User: The target is an AMP-binding protein from Paenibacillus.

Target sequence: TPEATAVVYEDKQLSYGELNEQANRLACTLREGGIGGESIVGILADRSVDLLVGVMAVWKAGGAYVPLDPEYPSERIRFMLEDSGATVLLTQTHLQDQAQAWLAEDSALQSVRCLCLDDEKSYTGDGANGPDV

Starting minibinder: QKFEEGNLKIYLPKDDGLEEFQEEILFAMLYVLRQMIKEGVASERQKRYYRQLKKILKRYGDPEEFEEFLNQ

Predicted structure:
């Protein structure tokens, strides 16, 4: 059942059904923002359930993700975003201010849109059905 | 460089291959998808993701970690 035992990390727990529903909602948000089959989405997040939701959502939207470890030097993170041509950055609230500062000061990255995996505003639509890709 | 199998796409800079951070994430996803299938809650699309991710990790992942996955 969708309520079966789930992924647990640092006191956060989701059933497998909940993970799928959140990934569907985030994927819809990504599609509404223009993400599709040729799109690159950066994911800058700690090892967490949020990270897994993000990866699944990018795949459900039809895009490719770029893995960005928060422990990478900032210059490496910026290079990977530039080289990939990412148009969206999924991150976490505690990383958002730093990430937005990096995007704003780099002329190649100023058009990159930033969304937070732990912000409920990123999760819209019906969790039962994600985009079909 | 994109690692791609069907609908699953992972972008990495050329010549980097799969790094430890990336392998950790992808193996975690592989375990999650397998468990969803075992529990009868995986959609047909998620069964496809599982097969595609399994192929990616067999081809590009740490062989010892992949064997561990198969043996559990």

All structures and binding outcomes here are computed predictions, not measurements.

What does the binder swap F69I do?

Model: F69, in the binder's third helix, has no stable contact with the target. Predicted binding stays about the same. I69 makes none either, and the starting design remains the current lead.

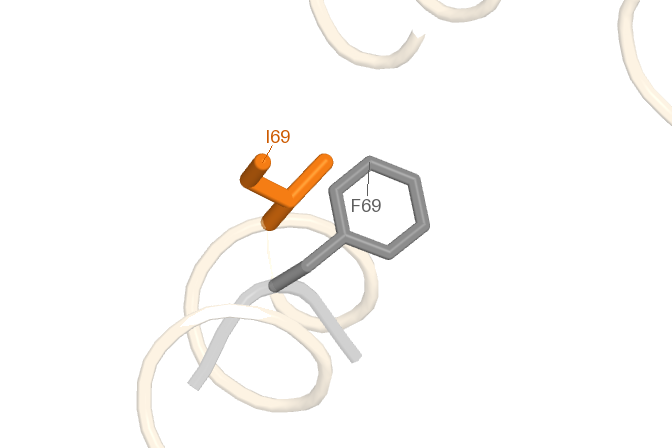
F69I, with the old side chain gray and the new one orange; target residues, otherwise blue, are too distant to appear. Throughout, dashed lines are the polar contacts of just the one model drawn; the text follows the consensus of the predictions, so the two can differ.

User: What about E19R, M29E and V32I together?

Model: E19, in a loop, hydrogen-bonds to target Y72 and forms a salt bridge with R76. In the first helix, M29 rests against target L52 and M56, and V32 against V7 and Y16. Predicted affinity falls sharply. The binder can no longer be placed reliably. Charge repulsion near R76 and a charge on a hydrophobic patch are plausible causes, but no single swap can be blamed.

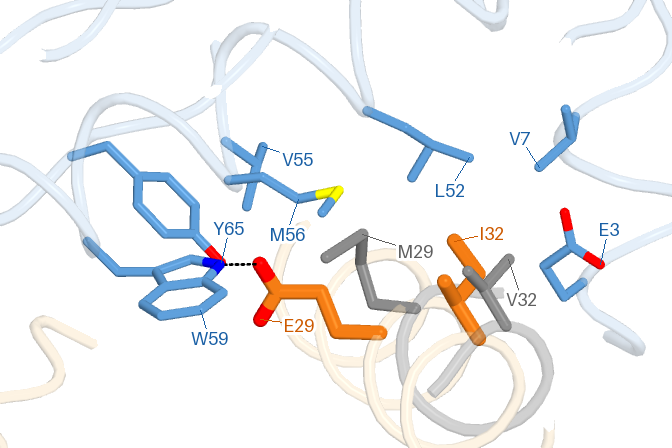
M29E and V32I, with target V7, L52, M56 and W59.

User: And V32D alone?

Model: This replaces the valine lying against target V7 and Y16. The design underperforms badly in silico. D32 only grazes those residues and L52, suggesting that a carboxylate suits this nonpolar patch poorly.

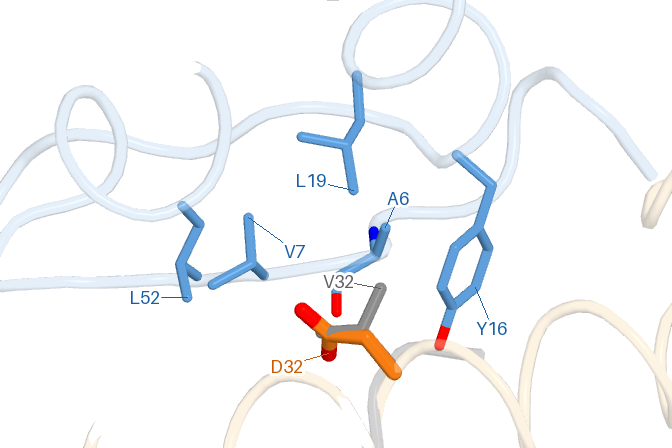
V32D, with target V7, Y16 and L52.

User: How does A28Y fare?

Model: A28, in the first helix, just brushes target L52. The swap comes out behind in the prediction. Y28 does pack against L52, but binder Y11 loses its hydrogen bond to the target's D83 backbone, and binder F21 leaves target P67. The bulky ring may shift the binder's seating.

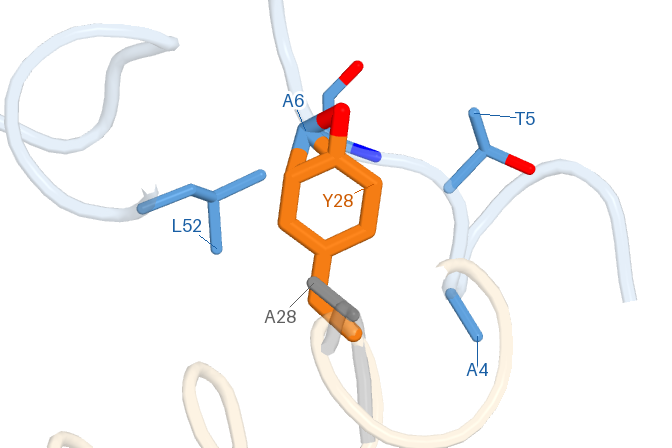
A28Y, with target T5, A6 and L52.

User: What happens with F21H?

Model: F21, in the first helix, touches target R47, L51, P67, L68 and D69. Predicted affinity hardly moves, so the swap is not kept. H21 retains only D69, which suggests that the phenyl ring's broad contact contributes less than it appears to.

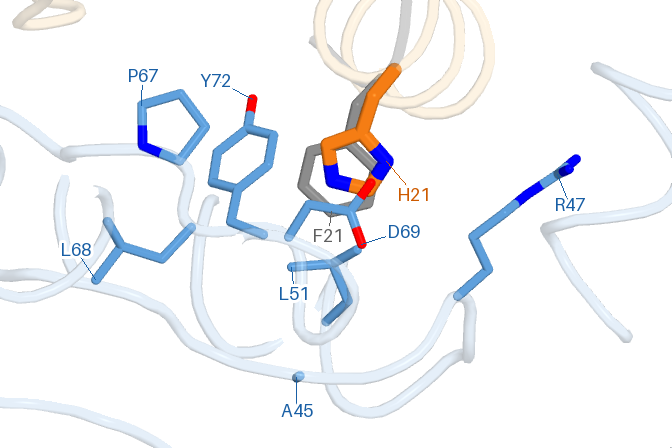
F21H, with target R47, L51, P67 and D69.

User: And E24T?

Model: E24, on the same helix, forms a salt bridge with target R47. Predicted binding is weaker. T24 still touches R47, but a neutral side chain cannot pair with its charge, which probably explains the drop. Binder F21 also loses target L51.

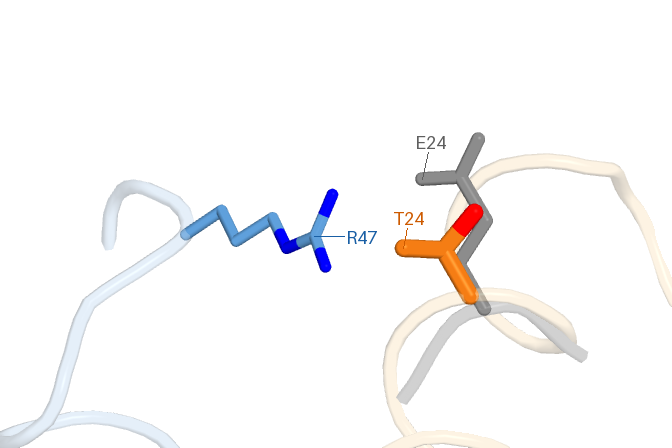
E24T, with target R47.

User: What does N7W do?

Model: N7 sits in a loop without a lasting target contact. The prediction is essentially unchanged, and the current lead stays. W7 skims target W59 and G63, while binder I10 gains target P67. The indole seemingly buries too little surface to matter.

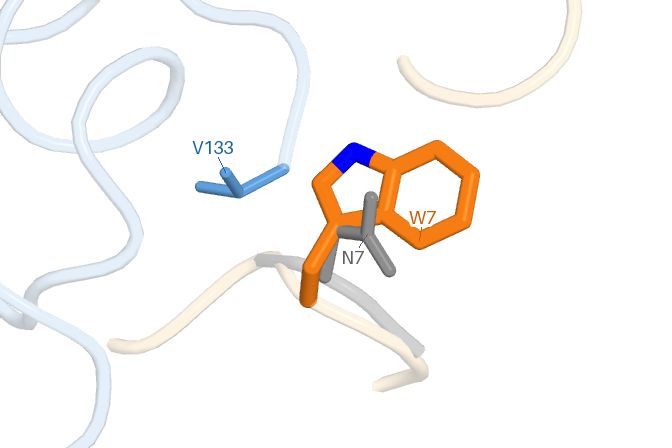
N7W, with target V133.

User: How about Q22W?

Model: Q22, in the first helix, hydrogen-bonds to target Y65 and lies against Y65 and P67. The swap is computed to be unfavorable. W22 keeps only P67, likely because the rigid ring cannot reproduce the amide's hydrogen bond.

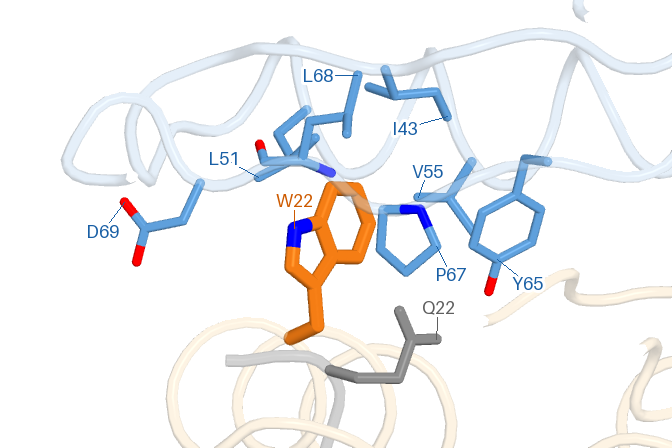
Q22W, with target L51, Y65 and P67.

User: And S43D?

Model: S43, in the loop before the second helix, has no steady partner on the target. Predicted affinity rises. D43 forms a salt bridge with target K60, and this added charge pair is the likely reason. The design becomes the current lead.

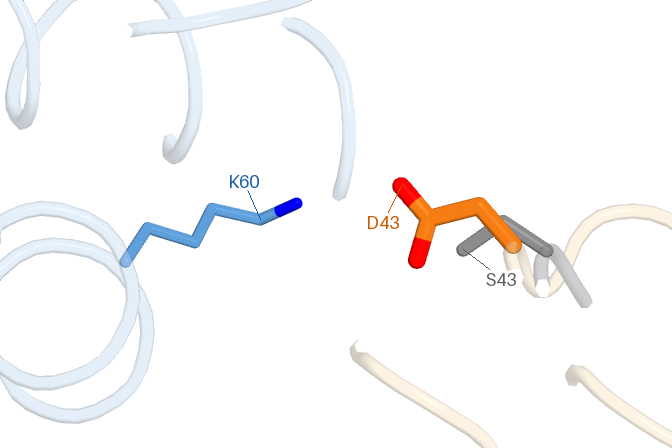
S43D, with target K60.

User: What does L8N do on that background?

Model: L8, in the second strand, leans on target W59. Predicted binding is much weaker. N8 still touches W59, but binder K9 loses its backbone hydrogen bond to that residue, and binder L33 loses target M56. A hydrophobic side chain may be needed to seat the strand against the indole.

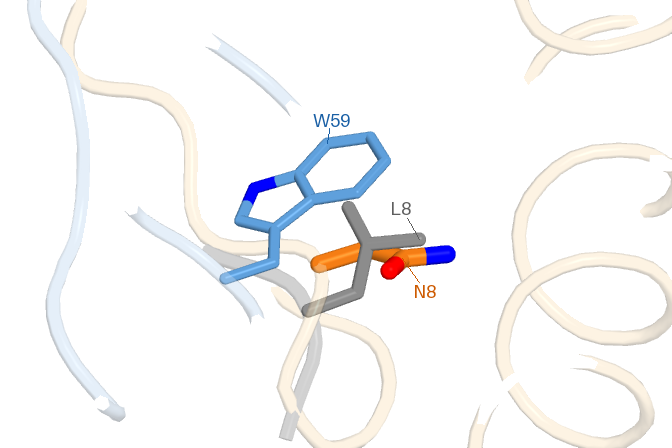
L8N, with target W59.

User: What about I25K?

Model: I25, in the first helix, packs against target L51. The design comes out far behind in the prediction. K25 keeps L51 and hydrogen-bonds to target Y65, and binder I10 and Q22 gain contacts, but binder F21 loses target R47, L51 and P67. Burying a charge probably costs more than the new contacts repay.

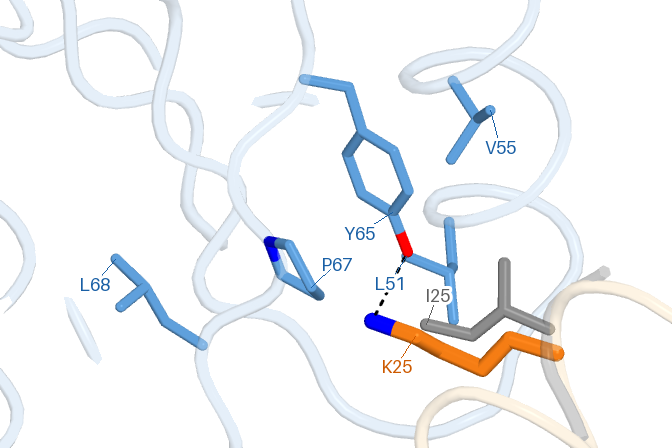
I25K, with target L51, V55 and Y65.

User: And Q46N?

Model: Q46, in the second helix, hydrogen-bonds to target N20. This design outperforms the current lead in silico and replaces it, carrying S43D along. N46 keeps the bond, while binder E24 adds packing against target R47 and binder F21 loses target L51. The shorter amide may hold the same bond with less flexibility, though the contacts give no clear explanation.

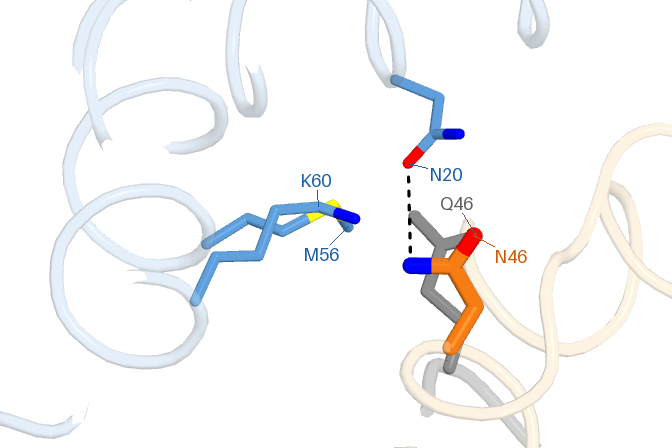
Q46N, with target N20, M56 and K60.

User: How do K2I, L8I and R45Q fare together?

Model: K2, in the first strand, grazes target A64, and L8 rests on target W59. R45, in the second helix, hydrogen-bonds to the backbone of target P131. Predicted binding is stronger, and all three swaps join the current lead. I2 has no stable contact, I8 stays on W59, and Q45 hydrogen-bonds to target K60.

Elsewhere, binder I10 gains target P67 and binder Y49 gains target M56, while binder V41 leaves target Y16 and G17 and the D43 salt bridge disappears. Removing a positive charge near K60 may help, but the swaps' effects cannot be separated.

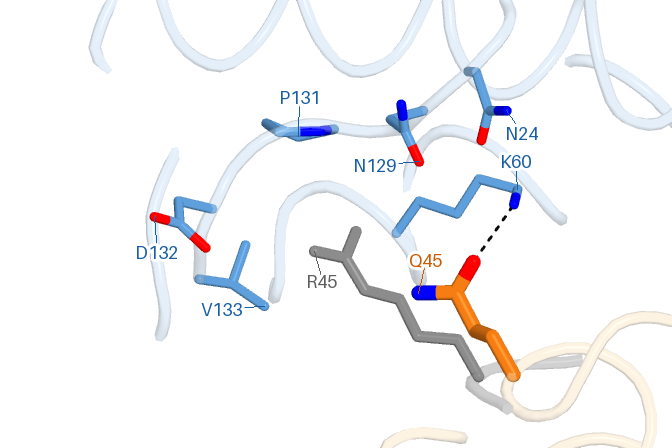
R45Q, with target N24, K60 and P131.

User: What does Y11W do?

Model: Y11, in the second strand, pairs backbones with target Y65, touches I40, V66, D83 and S84, and hydrogen-bonds to D83's side chain and backbone. The design comes out about level in the prediction and is not adopted. W11 keeps the backbone pairing and most packing, trading I40 and the D83 bonds for target M80. Binder Y49 gains a hydrogen bond to the backbone of target W59. The gains and losses may cancel.

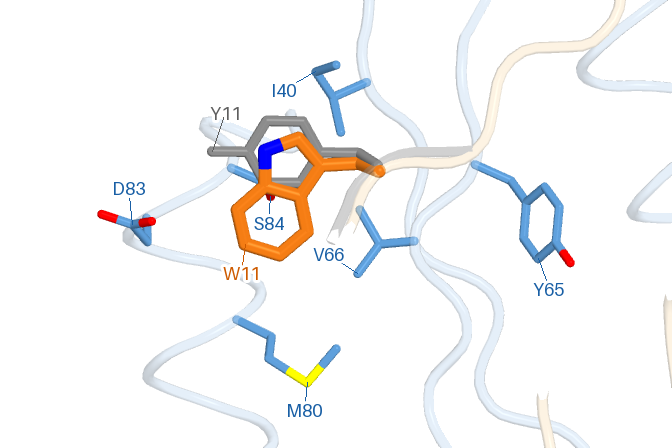
Y11W, with target Y65, V66, M80 and D83.

User: And L12Y with F21M and E68L?

Model: L12, in the second strand, touches target P67, and F21 now touches target R47, L51 and D69. E68, in the third helix, has no steady contact. Predicted affinity falls. Y12 and binder I10 both lose P67, M21 loses L51, and binder L68 stays unengaged, though binder E19 gains packing on target Y72. Uncovering P67 may be the cost, but no swap is isolated.

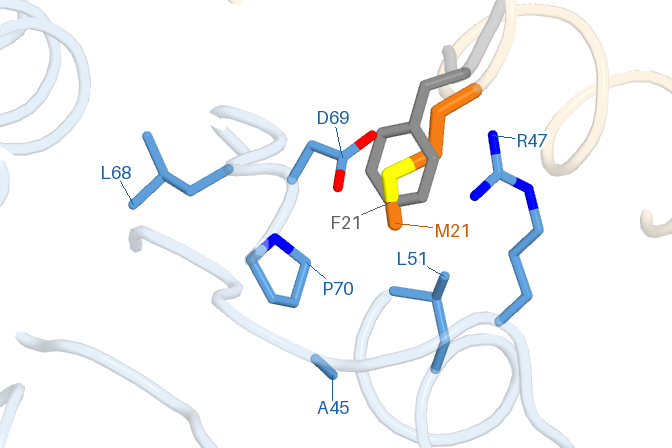
F21M, with target R47, L51 and D69.

User: What about P13E?

Model: P13, in the loop after the second strand, sits against target F79 and M80. Predicted binding is much the same, so the current lead stands. E13 keeps M80 and forms a salt bridge with target R76, while contacts shift around binder I2, I10 and Y11. R76 already pairs with binder D16 and E19, so another acid may add little.

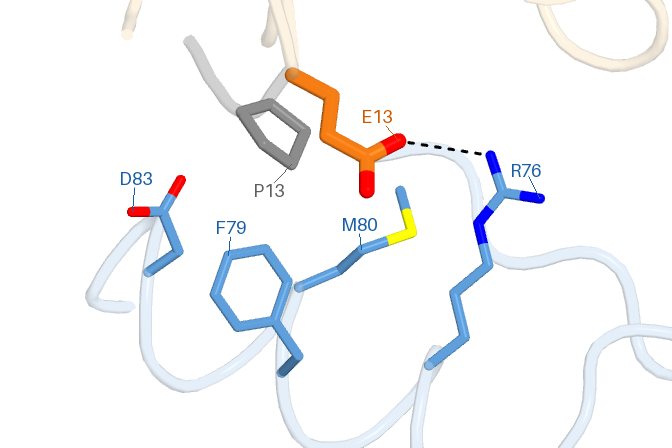
P13E, with target R76, F79 and M80.

User: Which design is best overall, and what does this target want?

Model: The best carries K2I, L8I, S43D, R45Q and Q46N. It comes out far ahead of the start in the prediction, with a confidently modelled interface.

Final sequence: QIFEEGNIKIYLPKDDGLEEFQEEILFAMLYVLRQMIKEGVADEQNKRYYRQLKKILKRYGDPEEFEEFLNQ

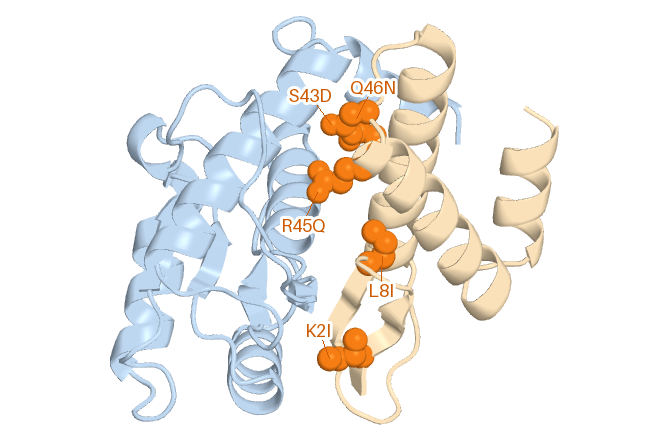
The final complex, with the target pale blue, the binder pale orange and the changed side chains as orange spheres.

The predictions favor a binder strand whose K9 and Y11 pair with the backbone of target Y65. Position 8 suits leucine or isoleucine against target W59, position 11 takes tyrosine or tryptophan, and I10 and L12 cover target P67. On the first helix, they favor nonpolar side chains at 25, 29 and 32, facing target L51, L52, M56 and Y16.

Around that core, they favor matched polar partners: acids at binder 16 and 19 for target R76, glutamate at 24 for R47, glutamine at 22 near Y65 and Y72, and asparagine at 46 for N20. Near target K60, the best design has D43 and Q45, though only Q45 still bonds to it.

They disfavor charges on the hydrophobic helix face, asparagine at 8, bulky rings at 22 or 28, and losing the acid at 24. A new contact alone does not guarantee stronger predicted binding.